# Reshaping a nanobody against an HMA domain

The target is an HMA domain-containing protein from an unclassified Pseudoalteromonas.

Target sequence: MMKFNVANMSCDHCTAAIAKSLFALDEDAKLTFDVAHSSVSIESKLSVEEVTAAIKEAGYDASEAKVSCCSPSNSCH

Starting nanobody, numbered sequentially along the chain: QVQLQESGGGLVQAGGSLRLSCAASGSLSGFLLVGWYRQAPGKEREQVAGISIIGRTDYADSVKGRFTISRDNDTVYLQMNSLKPEDTAVYYCAASLEYDRNFDFENAYWGQGTQVTVSS

Folding the sequences together gives this model.
Amino acid sequence: MMKFNVANMSCDHCTAAIAKSLFALDEDAKLTFDVAHSSVSIESKLSVEEVTAAIKEAGYDASEAKVSCCSPSNSCH
Amino acid sequence: QVQLQESGGGLVQAGGSLRLSCAASGSLSGFLLVGWYRQAPGKEREQVAGISIIGRTDYADSVKGRFTISRDNDTVYLQMNSLKPEDTAVYYCAASLEYDRNFDFENAYWGQGTQVTVSS
Repeated sequence: MMKFNVANMSCDHCTAAIAKSLFALDEDAKLTFDVAHSSVSIESKLSVEEVTAAIKEAGYDASEAKVSCCSPSNSCH
Repeated sequence: QVQLQESGGGLVQAGGSLRLSCAASGSLSGFLLVGWYRQAPGKEREQVAGISIIGRTDYADSVKGRFTISRDNDTVYLQMNSLKPEDTAVYYCAASLEYDRNFDFENAYWGQGTQVTVSS
């Protein structure tokens, strides 16, 4: 399972655009959007690089949450 | 918060038709799954139909061939034909920001429900 922080993910058409871009590459992907935290979790055959590119093709900047310093699993202090 | 509003329920004779509608307080266009559940008195809530953002549909066996789910950007519809008394229930709209191919609505937003009564 991959998790991404997505810049400016604050509206209905953002999730639709991202979902359609990902489903074009993997129609069996499992997606969970959390608009309040501007994040998306993906379970897919696609790589992190492929998912990042798909989100960028939808028009949004994304970074993987697992490697973020602000992730609950990684202390930044 | 997202609020869902159902409409189109009512009383109809067996063999009749009804069309239910579901709208979100903003728009349904951002939800990955939208669907209909129903709950008859004294029974557990059961899935009736679901539709994904890319147009995939799933139906309960008890309604296949009689019910059709469809959506546009703002509204999801359930066309119910050839209604039977056993279709009598409160029908609930559900919408989810989660998607998998099992059409799971565990963490969905839910409407208040609309009564459908089919008289014999």

All structures and effects described here are computed predictions, and none has been checked by experiment.

## The CDR1 and CDR3 loops

Q: The starting nanobody, our first template, cannot be placed reliably on the target, so Gly26 in CDR1 and Asp100 in CDR3 have no known partners. What does G26Y+D100F do?

A: The predicted effect is negative, and the template stays. Even with the added aromatic rings the placement is uncertain, leaving no contacts to explain the decline.

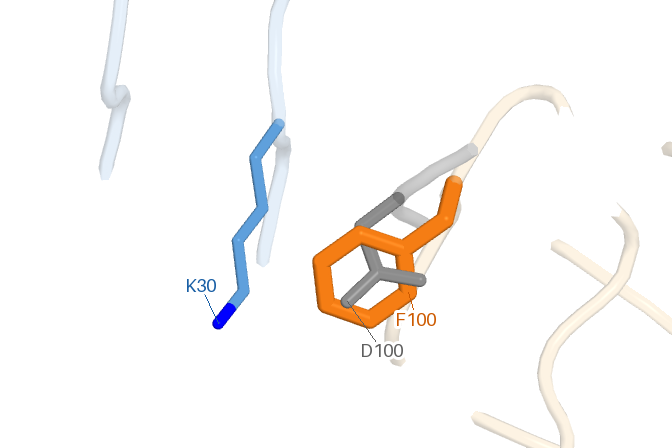
D100F near the target's Lys30, with the old side chain gray, the new one orange and target residues blue. In every panel, a dashed line is a polar contact in that particular model; the description keeps to bonds found in a majority of the models.

Q: The nanobody's Leu97 and Glu98, both in CDR3, also lack defined partners. How does L97F+E98V fare?

A: This candidate has a positive predicted effect and becomes the template. A credible complex appears, with Phe97 hydrogen bonding to the target's Phe33, backbone to backbone, and Val98 resting against target Thr32. Both target residues lie in a strand, and valine's preference for extended backbone may help CDR3 line up alongside it.

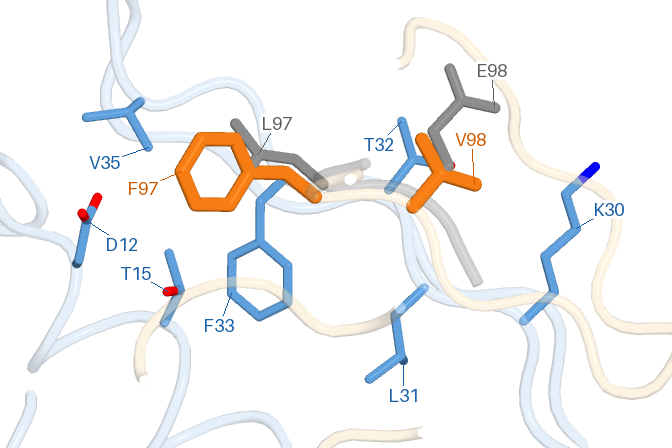
L97F+E98V beside target residues Lys30 to Phe33 and Val35.

Q: Ile53 in CDR2 leans on the target's helical Ala16, and Glu106 in CDR3 forms a salt bridge with target Lys30. What comes of I53R+E106R?

A: The predicted effect is strongly negative, with no dependable complex. One arginine brings charge to a nonpolar contact and the other puts like charges together, so either could be responsible.

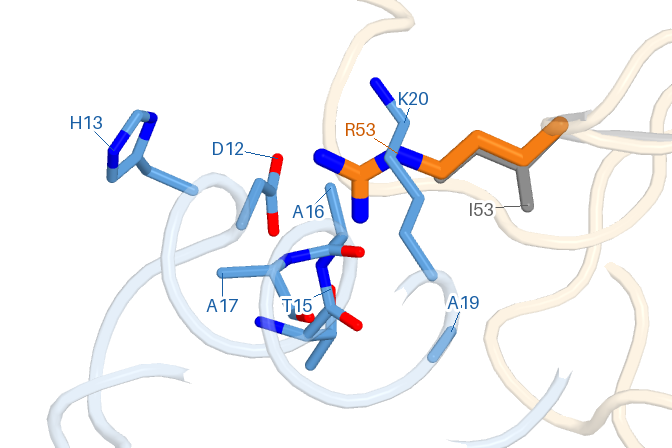
I53R overlaid on the template's pose, near target Ala16, Ala19 and Lys20.

Q: Leu32 in CDR1 nestles against the target's Leu31 and Phe33, while nanobody Phe97 supplies the backbone bond to Phe33. What about L32S+F97K?

A: The model loses track of the binding position, and the effect is strongly negative. Serine is probably too small and polar to cover that hydrophobic patch, though the lysine may also contribute.

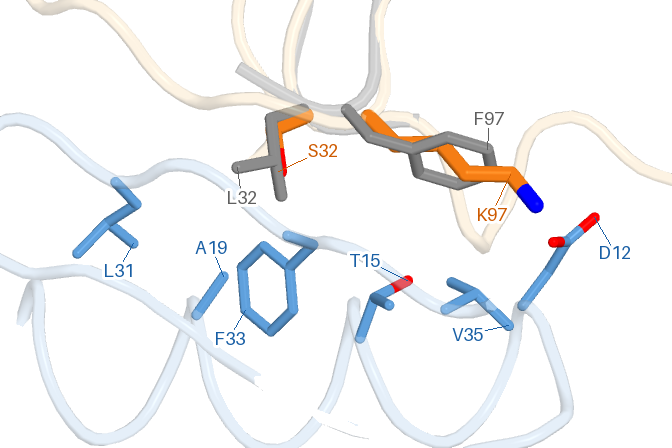
L32S+F97K overlaid on the template's pose, near target Ala19, Leu31, Phe33 and Val35.

Q: The nanobody's Asp100 and Glu106 each form a salt bridge with target Lys30. Where does D100T+E106K lead?

A: To a negative predicted effect and an uncertain placement. Removing both acids and adding a positive charge plausibly turns attraction to Lys30 into repulsion.

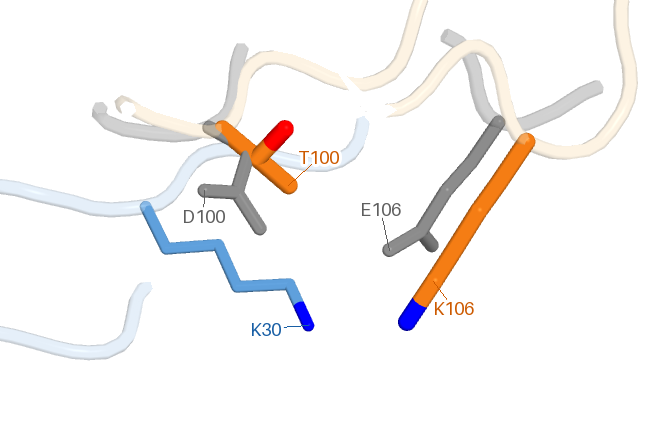
D100T+E106K around the target's Lys30.

## The target's helix and neighboring strand

Q: Ile54 in CDR2 touches the target's helical Phe23, and Val98 in CDR3 touches target Thr32. How does I54H+V98S compare?

A: Its predicted effect is strongly positive, making it the new template. His54 keeps the Phe23 contact, reaches the target's loop residue Glu27 and hydrogen bonds to its backbone. Ser98 still meets Thr32.

Elsewhere, nanobody Arg56 gains a salt bridge with target Asp28 as nanobody Arg101 loses its packing there. The nanobody's Leu32 and Asp100 also settle against target Ala19 and Lys30, respectively. Histidine offers both a flat ring and a hydrogen-bond donor, which likely suits this junction of helix and loop, although the paired replacement prevents firm credit.

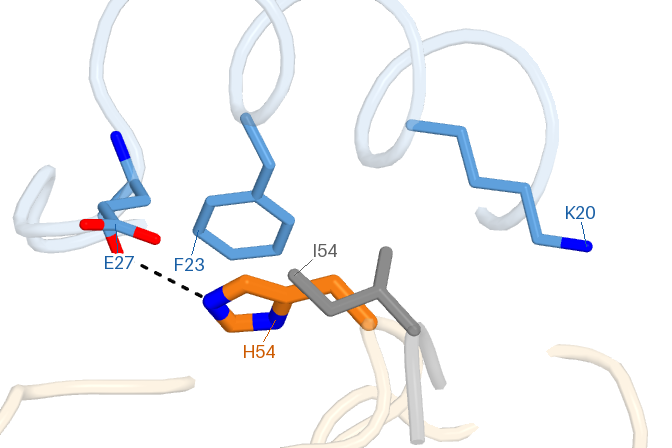
I54H beside the target's Lys20, Phe23 and Glu27.

Q: Ser29 in CDR1 grazes target Asp12, His13 and Ala16, while Ile53 in CDR2 now lies across target Ala16, Lys20 and Phe23. What happens with S29P+I53Y?

A: A strongly negative effect is predicted. Pro29 skims Asp12 and Ala16, and Tyr53 trades Ala16 for target Ala19. New hydrogen bonds link nanobody Gly30 to target Asp12 and nanobody Ser98 to target Thr32. However, His54 loses its Phe23 contact and its bond to Glu27, and nanobody Leu32 leaves target Leu31. The bulky tyrosine or the rigid proline may push the loops out of their better fit.

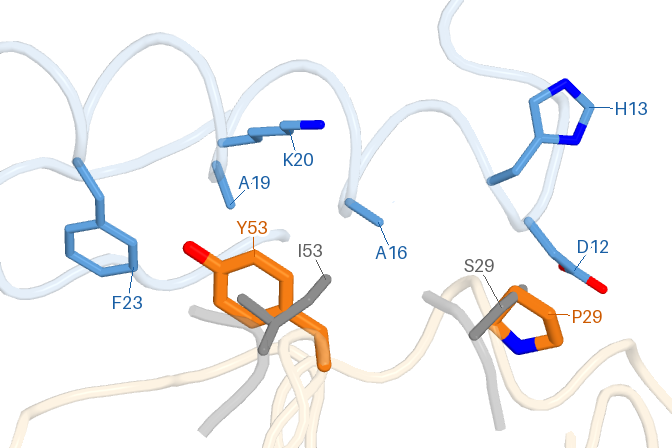
S29P+I53Y facing target Asp12, His13, Ala16, Ala19, Lys20 and Phe23.

Q: Besides its backbone bond, nanobody Phe97 presses against target Phe33 and Val35 in this template. With Ser29 making only the light contacts just described, what does S29A+F97L change?

A: Little: the predicted effect is neutral, and the template stays. Ala29 just reaches target Ala16, and Leu97 keeps the backbone bond without the side-chain packing. That packing appears dispensable.

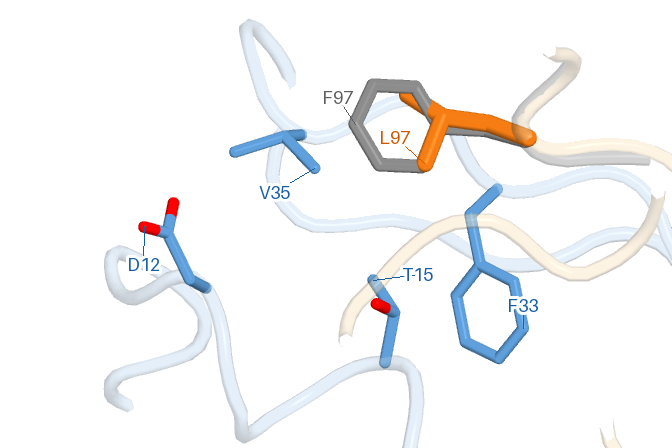
F97L near the target's Thr15, Phe33 and Val35.

Q: Asp58 in CDR2 has no lasting contact with the target, and Ser98 in CDR3 sits against target Thr32. How does D58K+S98V turn out?

A: The predicted effect is positive, and this candidate takes over as template. Lys58 finds no steady partner, Val98 keeps the Thr32 contact, and nanobody Asp100 stops packing against target Lys30. These contacts do not explain the gain, which might come from valine's strand preference or the change in charge. Since undoing V98S preserves the earlier advance, His54 looks like its source.

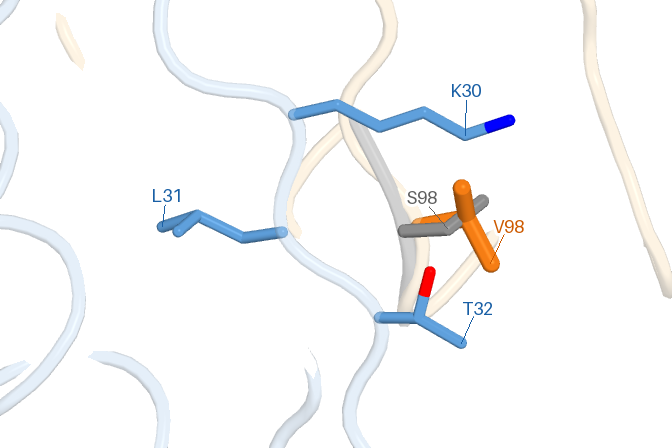
S98V alongside the target's Lys30, Leu31 and Thr32.

## Around the target's Phe33

Q: Nanobody Leu32 covers target Ala19, Leu31 and Phe33. Tyr99 in CDR3 rests on target Phe23 and shares a backbone hydrogen bond with target Leu31. What is the result of L32M+Y99H?

A: It is strongly negative in the prediction, and no clear binding position survives. Methionine is more flexible than leucine, and histidine is smaller than tyrosine, so either may fill the space between helix and strand less snugly.

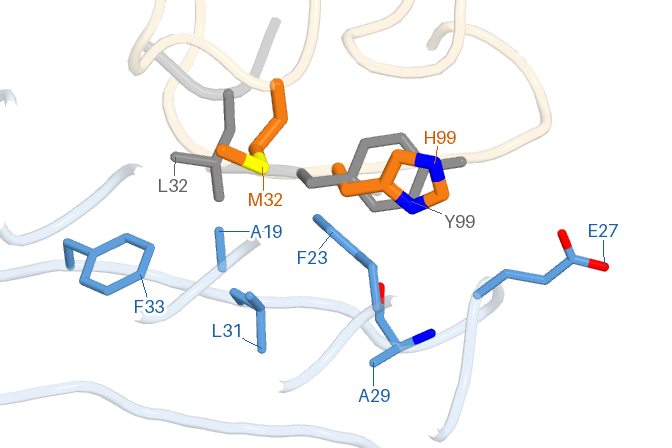
L32M+Y99H near target Ala19, Phe23, Leu31 and Phe33.

Q: In the current template, nanobody Ser29 brushes only target Ala16, and Phe97 makes just its backbone bond to target Phe33. What does S29A+F97L do in this setting?

A: The predicted effect is again neutral. Ala29 and Leu97 reproduce those contacts, as might be expected of a marginal touch and a bond that uses no side-chain atoms.

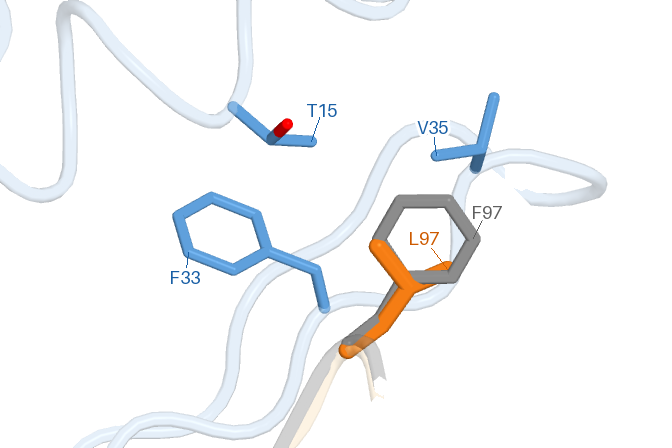
F97L with target Thr15, Phe33 and Val35.

Q: Arg56 in CDR2 lies against target Glu27, hydrogen bonds to its backbone and forms salt bridges with Glu27 and Asp28. Nanobody Phe97 bonds to target Phe33. How does R56Y+F97K do?

A: The predicted effect is negative by a wide margin, and the complex becomes ill-defined. Tyrosine cannot supply the positive charge that complements this acidic loop. Lys97 also appeared in an earlier candidate that could not be placed, so it remains a suspect too.

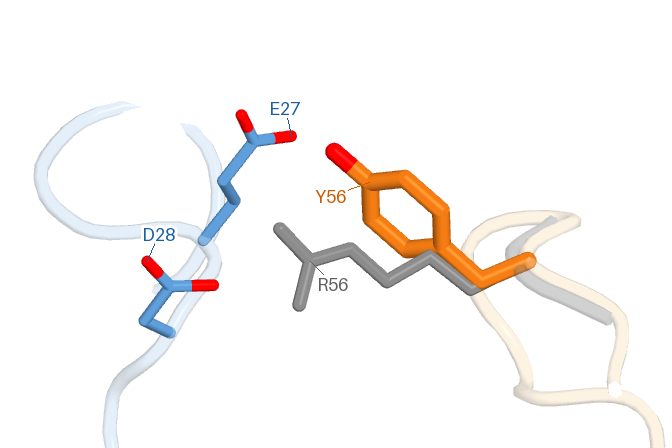
R56Y overlaid on the template's pose, beside target Glu27 and Asp28.

Q: Nanobody Phe97 and Val98 meet the target's strand at Phe33 and Thr32. What follows from F97R+V98S?

A: A negative predicted effect. Arg97 keeps the backbone bond, touches target Val35 and adds a salt bridge to target Asp12. Ser98 stays on Thr32, and nanobody Asp100 returns to target Lys30. The added contacts do not account for the decline; perhaps shielding arginine from water costs more than it returns, or serine supports the strand pairing less well.

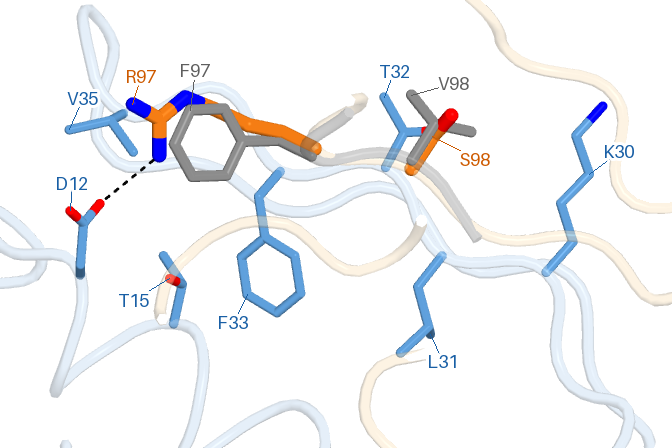
F97R+V98S near target Asp12, Thr32, Phe33 and Val35.

## The CDR1 rim and the CDR3 strand

Q: In CDR1, Ser27 only skims target Asp12, and Ser29 target Ala16. What does S27V+S29Q bring?

A: The predicted effect is neutral, so the template is retained. Val27 makes firmer contact with Asp12, and Gln29 leans on target His13. These contacts probably sit too far out on the exposed rim to matter much.

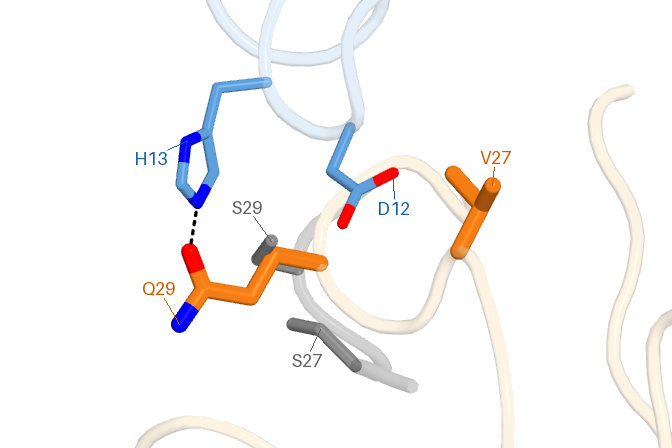
S27V+S29Q next to the target's Asp12 and His13.

Q: Back in CDR3, Phe97 bonds to target Phe33 and Val98 touches target Thr32. How about F97L+V98F?

A: Here the prediction is for a negative effect. Leu97 keeps the bond, while Phe98 spreads over Thr32 and target Lys30, which nanobody Asp100 also touches. Nanobody Glu106 loses its salt bridge to Lys30, and nanobody Leu32 slips off target Ala19. Because F97L has been tolerated before, the likelier cause is the large ring crowding Lys30.

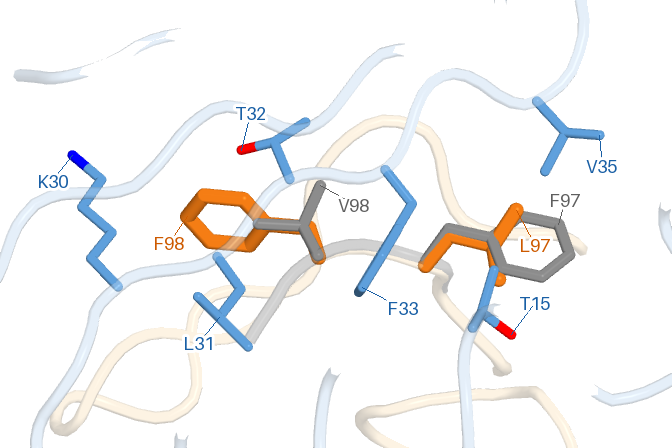
F97L+V98F along target residues Lys30 to Phe33.

Q: Starting from the same contacts with target Phe33 and Thr32, what does F97L+V98E do?

A: Its predicted effect is strongly negative. Leu97 and Glu98 keep those contacts and nanobody Asp100 leans on target Lys30, but the salt bridge from nanobody Glu106 disappears. Glutamate may suit the strand poorly or disturb the acids around Lys30. This candidate restores the starting pair of residues, suggesting that E98V drove the first improvement.

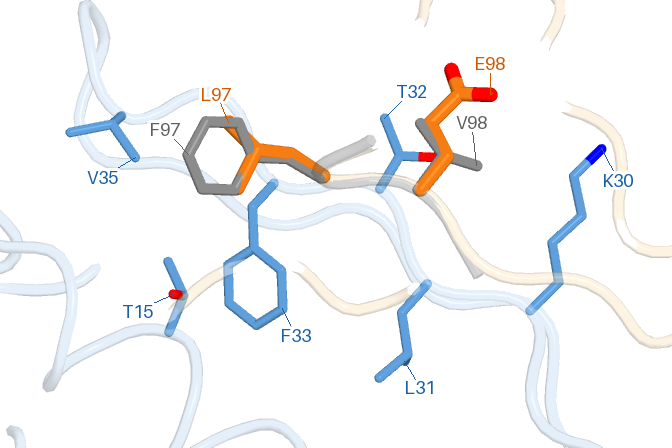
F97L+V98E facing the target's Lys30, Thr32 and Phe33.

Q: Nanobody Leu32 fits against target Ala19, Leu31 and Phe33, and Phe97 bonds to the Phe33 backbone. What happens with L32M+F97S?

A: The model can no longer settle on a complex, and the effect is strongly negative. Both candidates carrying Met32 behave this way, hinting that leucine's branched shape matters, though Ser97 may also leave its loop poorly supported.

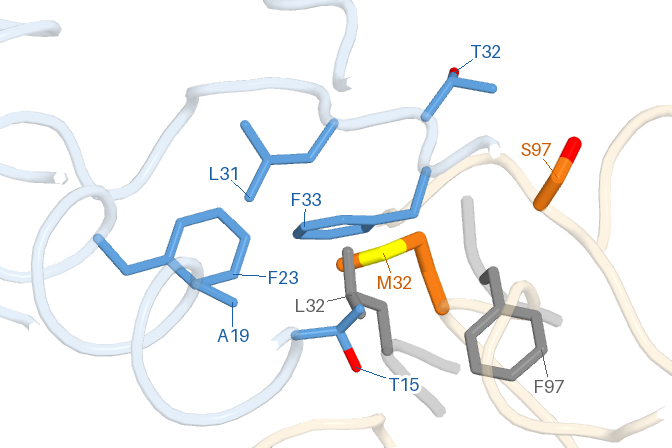
L32M+F97S near target Ala19, Leu31 and Phe33.

Q: Nanobody Ser27 lightly touches target Asp12, and Phe97 has its backbone bond to target Phe33. How does S27L+F97L compare?

A: The predicted effect is neutral, leaving the template in place. Leu27 grazes Asp12 and target His13, while Leu97 keeps the bond and rests against Phe33. Both positions seem able to accept leucine without gaining from it.

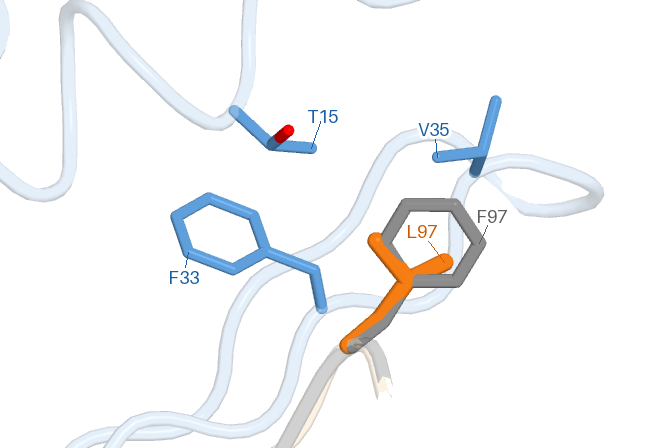
F97L beside target Thr15, Phe33 and Val35.

## The whole interface

The best design carries I54H+D58K+L97F+E98V. It is predicted to be far better than the starting nanobody, with a confidently modelled interface.

Final sequence: QVQLQESGGGLVQAGGSLRLSCAASGSLSGFLLVGWYRQAPGKEREQVAGISIHGRTKYADSVKGRFTISRDNDTVYLQMNSLKPEDTAVYYCAASFVYDRNFDFENAYWGQGTQVTVSS

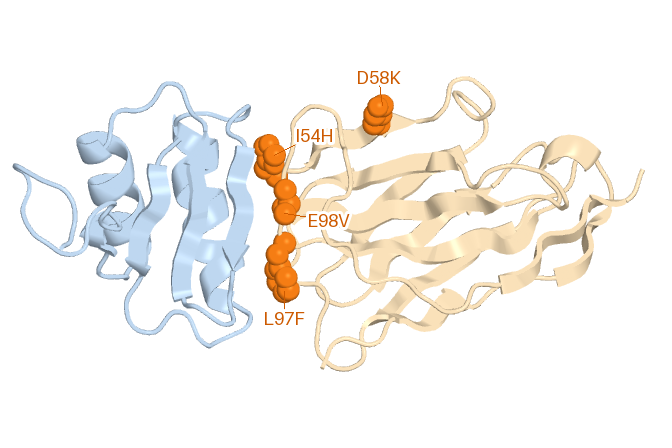
The final complex, with the target pale blue, the nanobody pale orange and the side chains that differ from the start as orange spheres.

The predictions favor a CDR3 that pairs with the target's strand through backbone hydrogen bonds, from nanobody position 97 to Phe33 and from Tyr99 to Leu31. Phenylalanine or leucine serves at 97, while candidates with lysine, arginine or serine there fare worse. At 98, compact valine against target Thr32 looks best, serine is workable, and phenylalanine and glutamate are disfavored.

The nonpolar surface across the target's helix and strand appears to want closely fitting partners: nanobody Leu32 against Ala19, Leu31 and Phe33, Ile53 against Ala16, Lys20 and Phe23, and Tyr99 against Phe23. His54 adds a ring that meets target Phe23 and also bonds to the backbone of target Glu27.

Around this core, the models favor complementary charges, with nanobody Arg56 facing target Glu27 and Asp28, Arg101 facing Asp28, and the acidic Glu106 facing Lys30. Nanobody Gly30 adds a backbone hydrogen bond to target Thr15, while neighboring positions 27 and 29 accept several side chains with no predicted benefit.

Since the replacements come in pairs, individual roles remain inferences. Taken together, the predictions argue against changing Leu32, putting bulk or charge at 53, removing the positive charge at 56, or placing one opposite the target's Lys30.